# Side-chain preferences of a minibinder against MraZ

The site on the transcriptional regulator MraZ of Yersinia pestis bv. Antiqua posed a mixed chemical problem. Aromatic and aliphatic side chains lay along a helical surface among acidic, basic and amide groups, so a binder had to cover nonpolar atoms while accommodating their polar neighbours.

Target sequence: MFRGATMVNLDSKGRLAVPTRYRESLNEESQGQMVCTIDLHQPCLLLYPLPEWEIIEQKLSRLSSMNPAERRVQRLLLGHASECQMDGAGRLLIAGTLRQHAGLNKEVMLVGQFNKFELWDEQTWYQQVKDDIDAEQSTQEPLSERLQGLSL

Starting minibinder, 92 residues: SPEAEARLARELDAEIQRVLQGLQEARRLDDEEALKLYKRLLRGLEDVIRRVRESPSPHSRKFRSIAMFAQYIYNNIQDIYEQVEEEYRASQ

Co-folded model of the target and the binder:
């Protein structure tokens, strides 16, 4: 399970080094094969090990291309998907169009999210954290059923 | 007064933003200068947290939000500082 946030640097070619603590599991799980795509709602990228991406693809294949909203989700996630392979030095190349979409500069936050990662520009990530804290302190929306049952 | 508290909140938010800008600048410096800047940024965040604590309404939703965010950034910069300091010392 991937969790926590780690700052990583993009090199001049758009490669980032996967933190060493993840490399063994990624090699075992996917032989270093990853898929990167855009997030539908947040200014970040989603980075999946290939087997996890294949589960997402199966879910997307069940959407109707005749439904405009469902077709739009397919175009956004599948149409921006970029395969990338972790190299012998543990680096991944992030496609330039994806880096531009997420506004990535040199400093990137690699955020673990269970079965995938999110890639954020570091400053955009800090703004997101601020917005999340502000929203949580406002208490203006009712909790979902799952949040109501969550004991922390 | 509510107007004074709103002004303080805006001032503290602006201080945190200046710290985030300083963090970007520090990443462009060599290690020795970066360590000096990180220390200044950490002190700035300590001042924000202290000023929330000493304010008339330290537990208001706005001031709690400011303090929580300042603490989050502080912890991140502290981790960066310790990593850079360790690497710098190893290179001496």
């Amino acid at each position: 399970m991937f969790r926590g946030a780690t700052m990583v640097n993009l090199d001049s070619k758009g490669r980032l080094a996967v933190p060493t603590r993840y490399r063994e599991s990624l090699n075992e799980e996917s032989q270093g094969q990853m898929v990167c795509t855009i997030d539908l709602h947040q200014p970040c990228l989603l980075l999946y090990p290939l087997p996890e991406w294949e589960i997402i693809e199966q879910k997307l294949s069940r959407l109707s291309s005749m439904n405009p909203a469902e077709r739009r989700v397919q175009r956004l996630l599948l149409g921006h998907a970029s395969e990338c392979q972790m190299d012998g030095a543990g680096r991944l190349l992030i496609a330039g169009t994806l880096r531009q979409h997420a506004g990535l500069n040199k400093e990137v936050m690699l955020v673990g999210q269970f079965n995938k990662f999110e890639l954020w520009d570091e400053q955009t990530w800090y703004q997101q954290v601020k917005d999340d804290i502000d929203a949580e302190q406002s208490t203006q929306e009712p909790l979902s059923e799952r949040l109501q049952g969550l004991s922390l | 007064s509510p107007e004074a508290e709103a002004r303080l909140a805006r001032e503290l938010d602006a201080e945190i933003q200046r710290v985030l800008q300083g963090l970007q600048e520090a990443r462009r410096l060599d290690d020795e200068e970066a360590l000096k800047l990180y220390k200044r940024l950490l002190r700035g965040l300590e001042d924000v947290i202290r000023r929330v604590r000493e304010s008339p309404s330290p537990h208001s939703r706005k001031f709690r939000s400011i303090a929580m965010f300042a603490q989050y950034i502080y912890n991140n910069i502290q981790d960066i500082y310790e990593q850079v300091e360790e690497e710098y010392r190893a290179s001496q």

All structures, and all judgments that a change helped, hurt or preserved binding, were computed rather than measured.

At the outset, binder helix 3 placed M68, F69, Y72, I73 and N76 along the strip formed by target W125, Y126, V129 and I133. Binder helix 1 met target Y126 through L20 and L23, and reached target E122 and E107 through R27 and R28. Each step mutated the best binder so far, called the baseline.

## 1. Q24H + R61T + Y72M

With Q24H + R61T + Y72M, the modelled interaction became far weaker. In the baseline, Q24 rested against target Q123, R61 hydrogen-bonded to target S138 and T139, and Y72 hydrogen-bonded to target W125 while covering Y126 and V129. Methionine lacks tyrosine's ring and hydroxyl, and threonine lacks arginine's reach. The mutant could not be placed reliably, however, and no single mutation could be blamed.

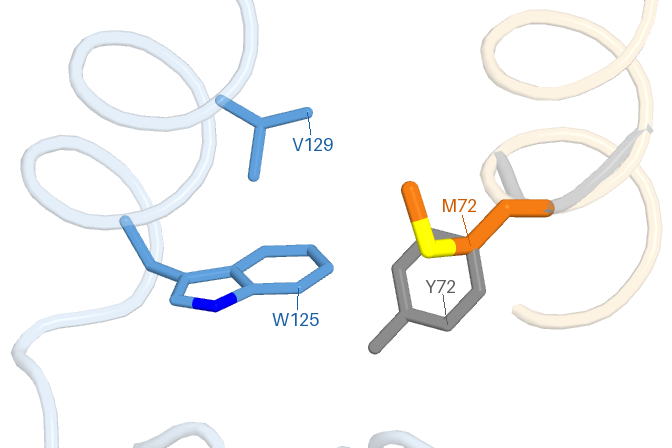
Y72M near target W125 and V129, with the earlier binder overlaid on the new pose (old side chain gray, new orange, target residues blue). Each close-up shows one of several predicted models, with close polar atoms joined by dashes; the discussion ignores those that don't recur across predictions.

## 2. L23Y

L23Y, in helix 1, was predicted to be damaging. Leucine had lain against target Y126, whereas tyrosine hydrogen-bonded to target E122, and binder N76 also lost contact with Y126. The larger, more polar side chain apparently fitted less well, despite its new bond.

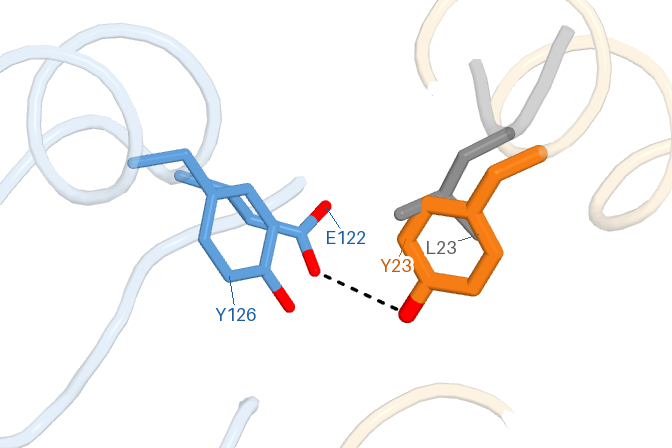
L23Y with target E122 and Y126.

## 3. S65R + F69E

S65R + F69E greatly weakened the modelled interaction, leaving no dependable bound arrangement. S65 had hydrogen-bonded to target D134, and F69 had nestled among target Y126, V129, K130 and I133. Burying a carboxylate in that largely nonpolar patch would probably be costly, although the bulky arginine may also have contributed.

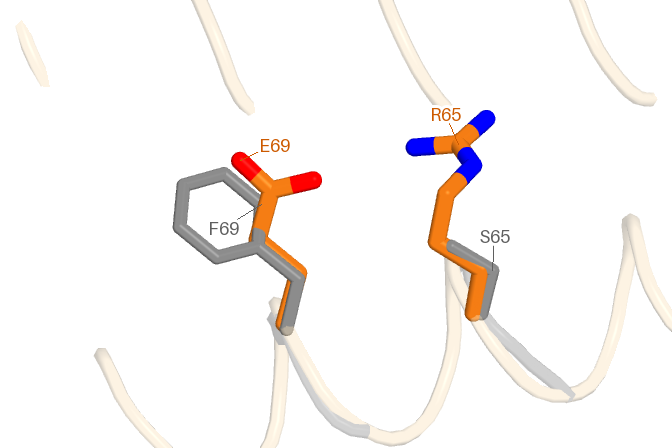
F69E and S65R, with the earlier binder superimposed on the new pose.

## 4. Q17E + Q24E + R28K

The helix 1 mutations Q17E + Q24E + R28K were predicted to be slightly damaging. Position 17 gave up only a glancing contact, and E24 still lay against target Q123. K28 kept the positive charge but lost arginine's salt bridge to target E107, a plausible source of the small decline.

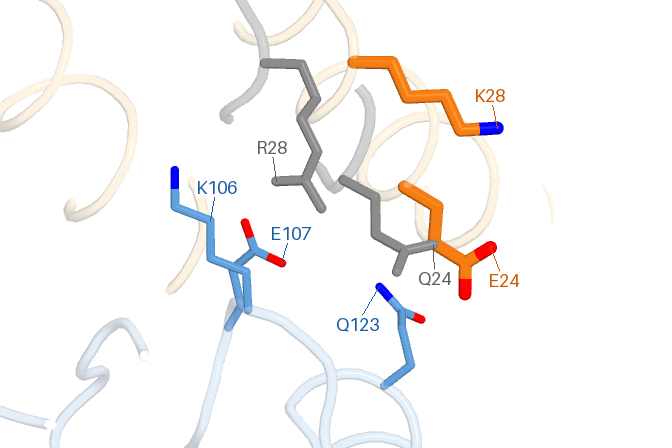
Q24E and R28K with target K106, E107 and Q123.

## 5. L23H + R28Y

The modelled interaction was weaker with L23H + R28Y. Like tyrosine in step 2, H23 traded contact with target Y126 for a hydrogen bond to target E122. Y28 lost the salt bridge to target E107, and binder R27 lost its own to target E122. The result fitted a preference for leucine over polar rings at position 23, though the missing charge pairs could also explain it.

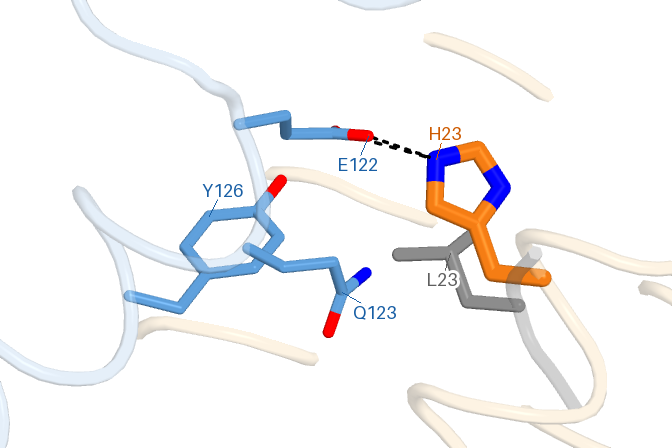
L23H with target E122, Q123 and Y126.

## 6. I73Q + N76L

I73Q + N76L was predicted to be severely damaging. Both original helix 3 residues had leaned on target Y126, and the mutations reversed their nonpolar and polar characters. That pattern may have suited the target ring poorly, but the mutant's placement was too uncertain to tell.

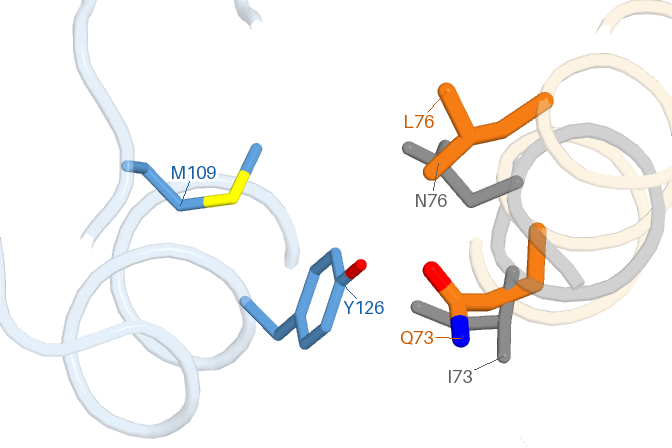
N76L and I73Q with target M109 and Y126.

## 7. M68Y

M68Y made the modelled interaction weaker. Methionine had spanned target I133 and Q137, while tyrosine kept only I133, and binder R64 lost its hydrogen bond to target Q137. A broad, rigid ring seemed less suitable here than an aliphatic chain. The starting design remained the baseline.

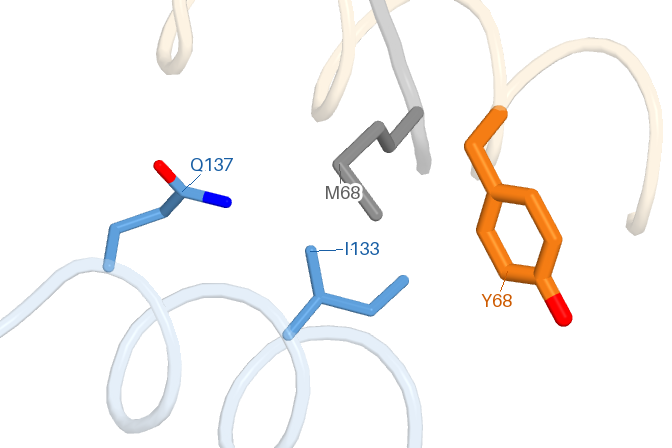
M68Y with target I133 and Q137.

## 8. R27H

R27H was predicted to be advantageous and entered the baseline. On helix 1, arginine had touched target M7 and E107 and formed a salt bridge with E122. Histidine left M7, stayed against E107, and both contacted and hydrogen-bonded to E122. Binder N76 also gained a hydrogen bond to target Y126. A compact polar ring may have fitted this acidic patch with less loss of side-chain freedom than arginine.

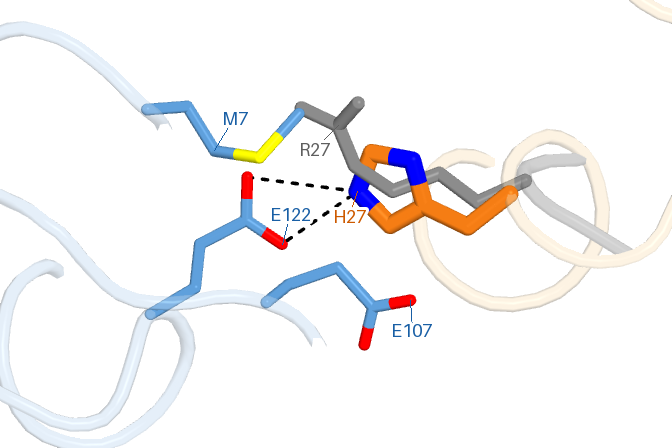
R27H with target M7, E107 and E122.

## 9. I73V + I80Q

I73V + I80Q made the modelled interaction slightly stronger, and both helix 3 mutations were carried forward. The shorter V73 only grazed target Y126. Q80 preserved isoleucine's contact with target M7 and added a hydrogen bond to target E122. Glutamine plausibly suited this boundary by offering both methylene groups and an amide, though its effect was not isolated.

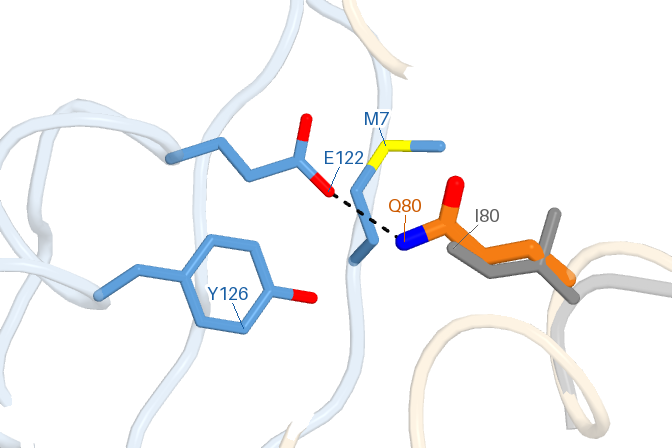
I80Q with target M7, E122 and Y126.

## 10. R61Y + S65Y + Q80N

R61Y + S65Y + Q80N was predicted to be highly damaging and gave no trustworthy complex. In the baseline, R61 and S65 touched target Q137, S65 hydrogen-bonded to target D134, and Q80 reached target E122. The tyrosines may have crowded this polar end of the site, and asparagine may have been too short to replace glutamine.

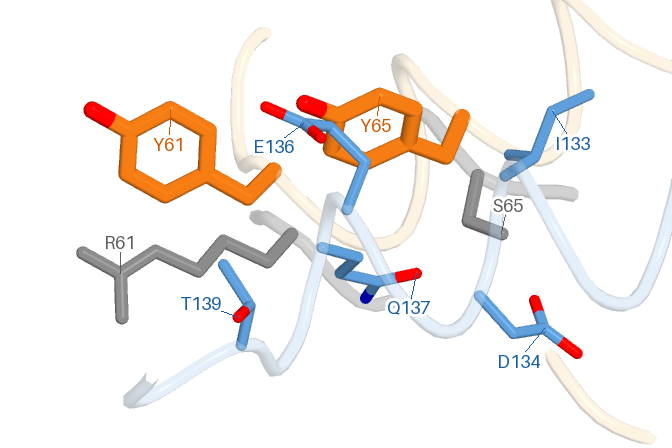
S65Y and R61Y with target I133, D134, E136, Q137 and T139.

## 11. D30P + F69Y

D30P + F69Y left the modelled interaction about the same and was not adopted. Loop position 30 made no lasting target contact in either form. Y69 stayed against target V129, K130 and I133 and hydrogen-bonded to the backbone of Y126, suggesting that the patch could accept a hydroxyl when the aromatic ring remained.

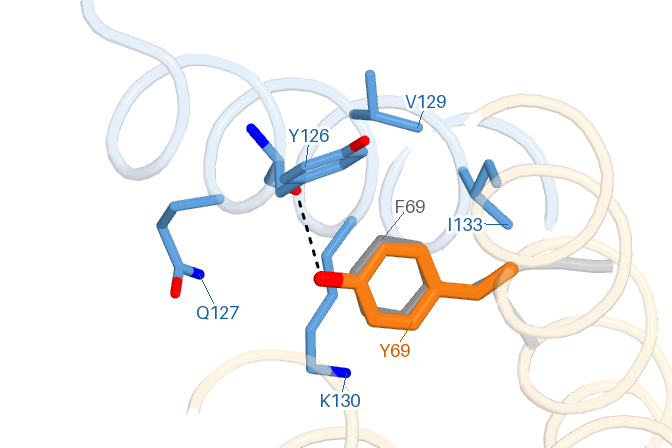
F69Y with target Y126, Q127, V129, K130 and I133.

## 12. Y88L

Y88L was predicted to be tolerated, with essentially no change, and the baseline stood. Neither side chain at this position near the end of helix 3 engaged the target consistently, which probably explained the indifference.

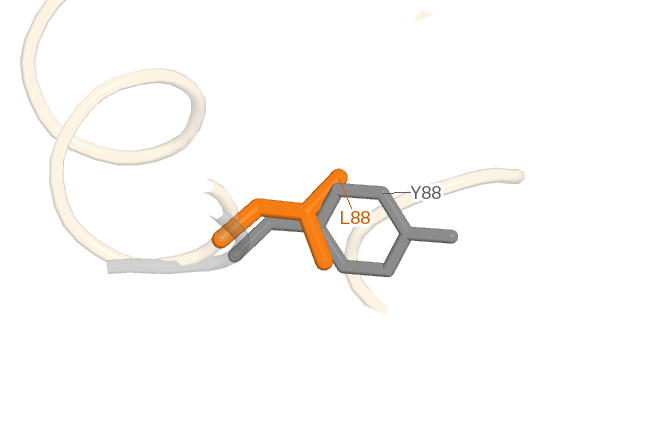
Y88L, with no target residue near enough to be drawn.

## 13. M68I + N76G + D79Q

With M68I + N76G + D79Q, the modelled interaction grew stronger, and all three joined the baseline. I68 retained contact with target I133, G76 largely withdrew from target Y126, and Q79 began to brush target A5 and T6. Binder L23 shifted from target Y126 to E122, against which binder H27 also settled again. Isoleucine fitted the aliphatic preference inferred in step 7, but the contacts did not clearly explain the gain or assign it to one mutation.

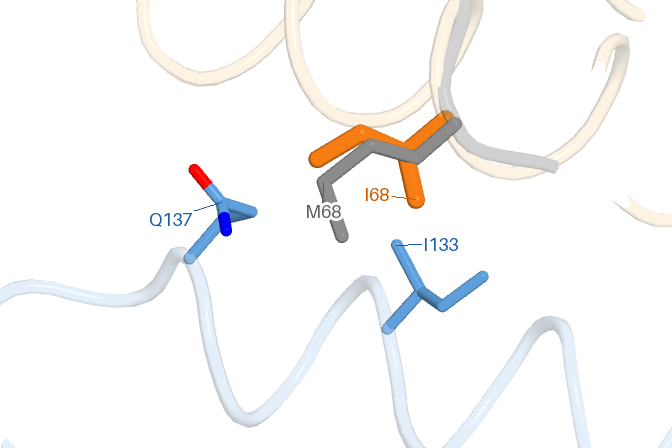
M68I with target I133 and Q137.

## 14. G22A + K39E + R61P

G22A + K39E + R61P weakened the modelled interaction and was discarded. Positions 22 and 39, in helices 1 and 2, had no persistent target contact before or after. P61 scarcely reached target Q137, where arginine had rested, and binder H27 lost its hydrogen bond to target E122, instead meeting target M7 and N9. Proline, which lacks a backbone NH, may have altered helix 3, although the other mutations could have acted indirectly.

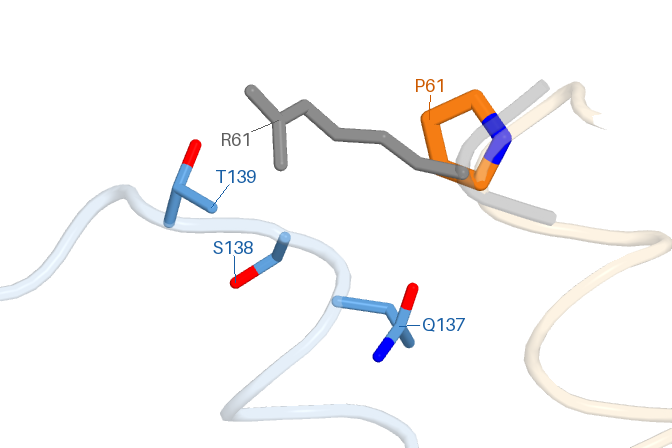
R61P with target Q137, S138 and T139.

## The resulting design and the site's preferences

The best design came from step 13 and carried R27H + M68I + I73V + N76G + D79Q + I80Q. Its interface was confidently predicted, and its modelled interaction was far stronger than that of the start.

Final sequence: SPEAEARLARELDAEIQRVLQGLQEAHRLDDEEALKLYKRLLRGLEDVIRRVRESPSPHSRKFRSIAIFAQYVYNGIQQQYEQVEEEYRASQ

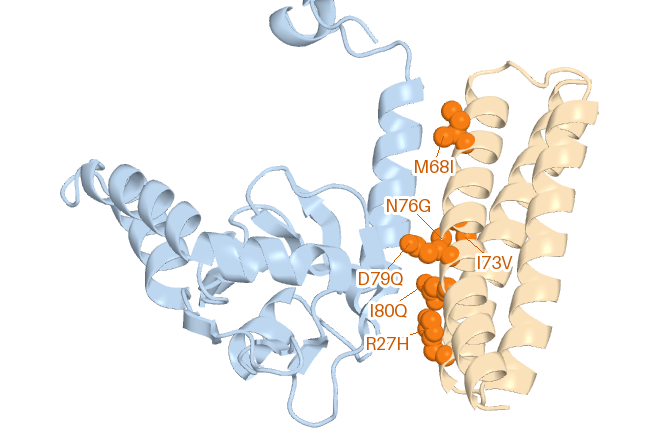
The whole final complex, with the target pale blue, the binder pale orange and side chains that differ from the start as orange spheres.

The predictions favored a nonpolar core over the target's helical strip. Binder position 69 accepted phenylalanine or tyrosine against target V129, K130 and I133, while binder Y72 hydrogen-bonded to target W125 and covered Y126 and V129. Aliphatic residues completed the core, with binder I68 on target I133 and binder L20 and V73 on target Y126. At the rim, the predictions favored hydrogen-bonding partners for target E122, namely histidine at binder position 27 and, less certainly, glutamine at 80.

They argued against polar rings at binder position 23 and tyrosine at 68, even where new hydrogen bonds appeared. On the evidence of combined mutations only, they also discouraged placing a charge at 69, removing the ring at 72, reversing the polarity of 73 and 76, replacing R28 or R61, and enlarging S65.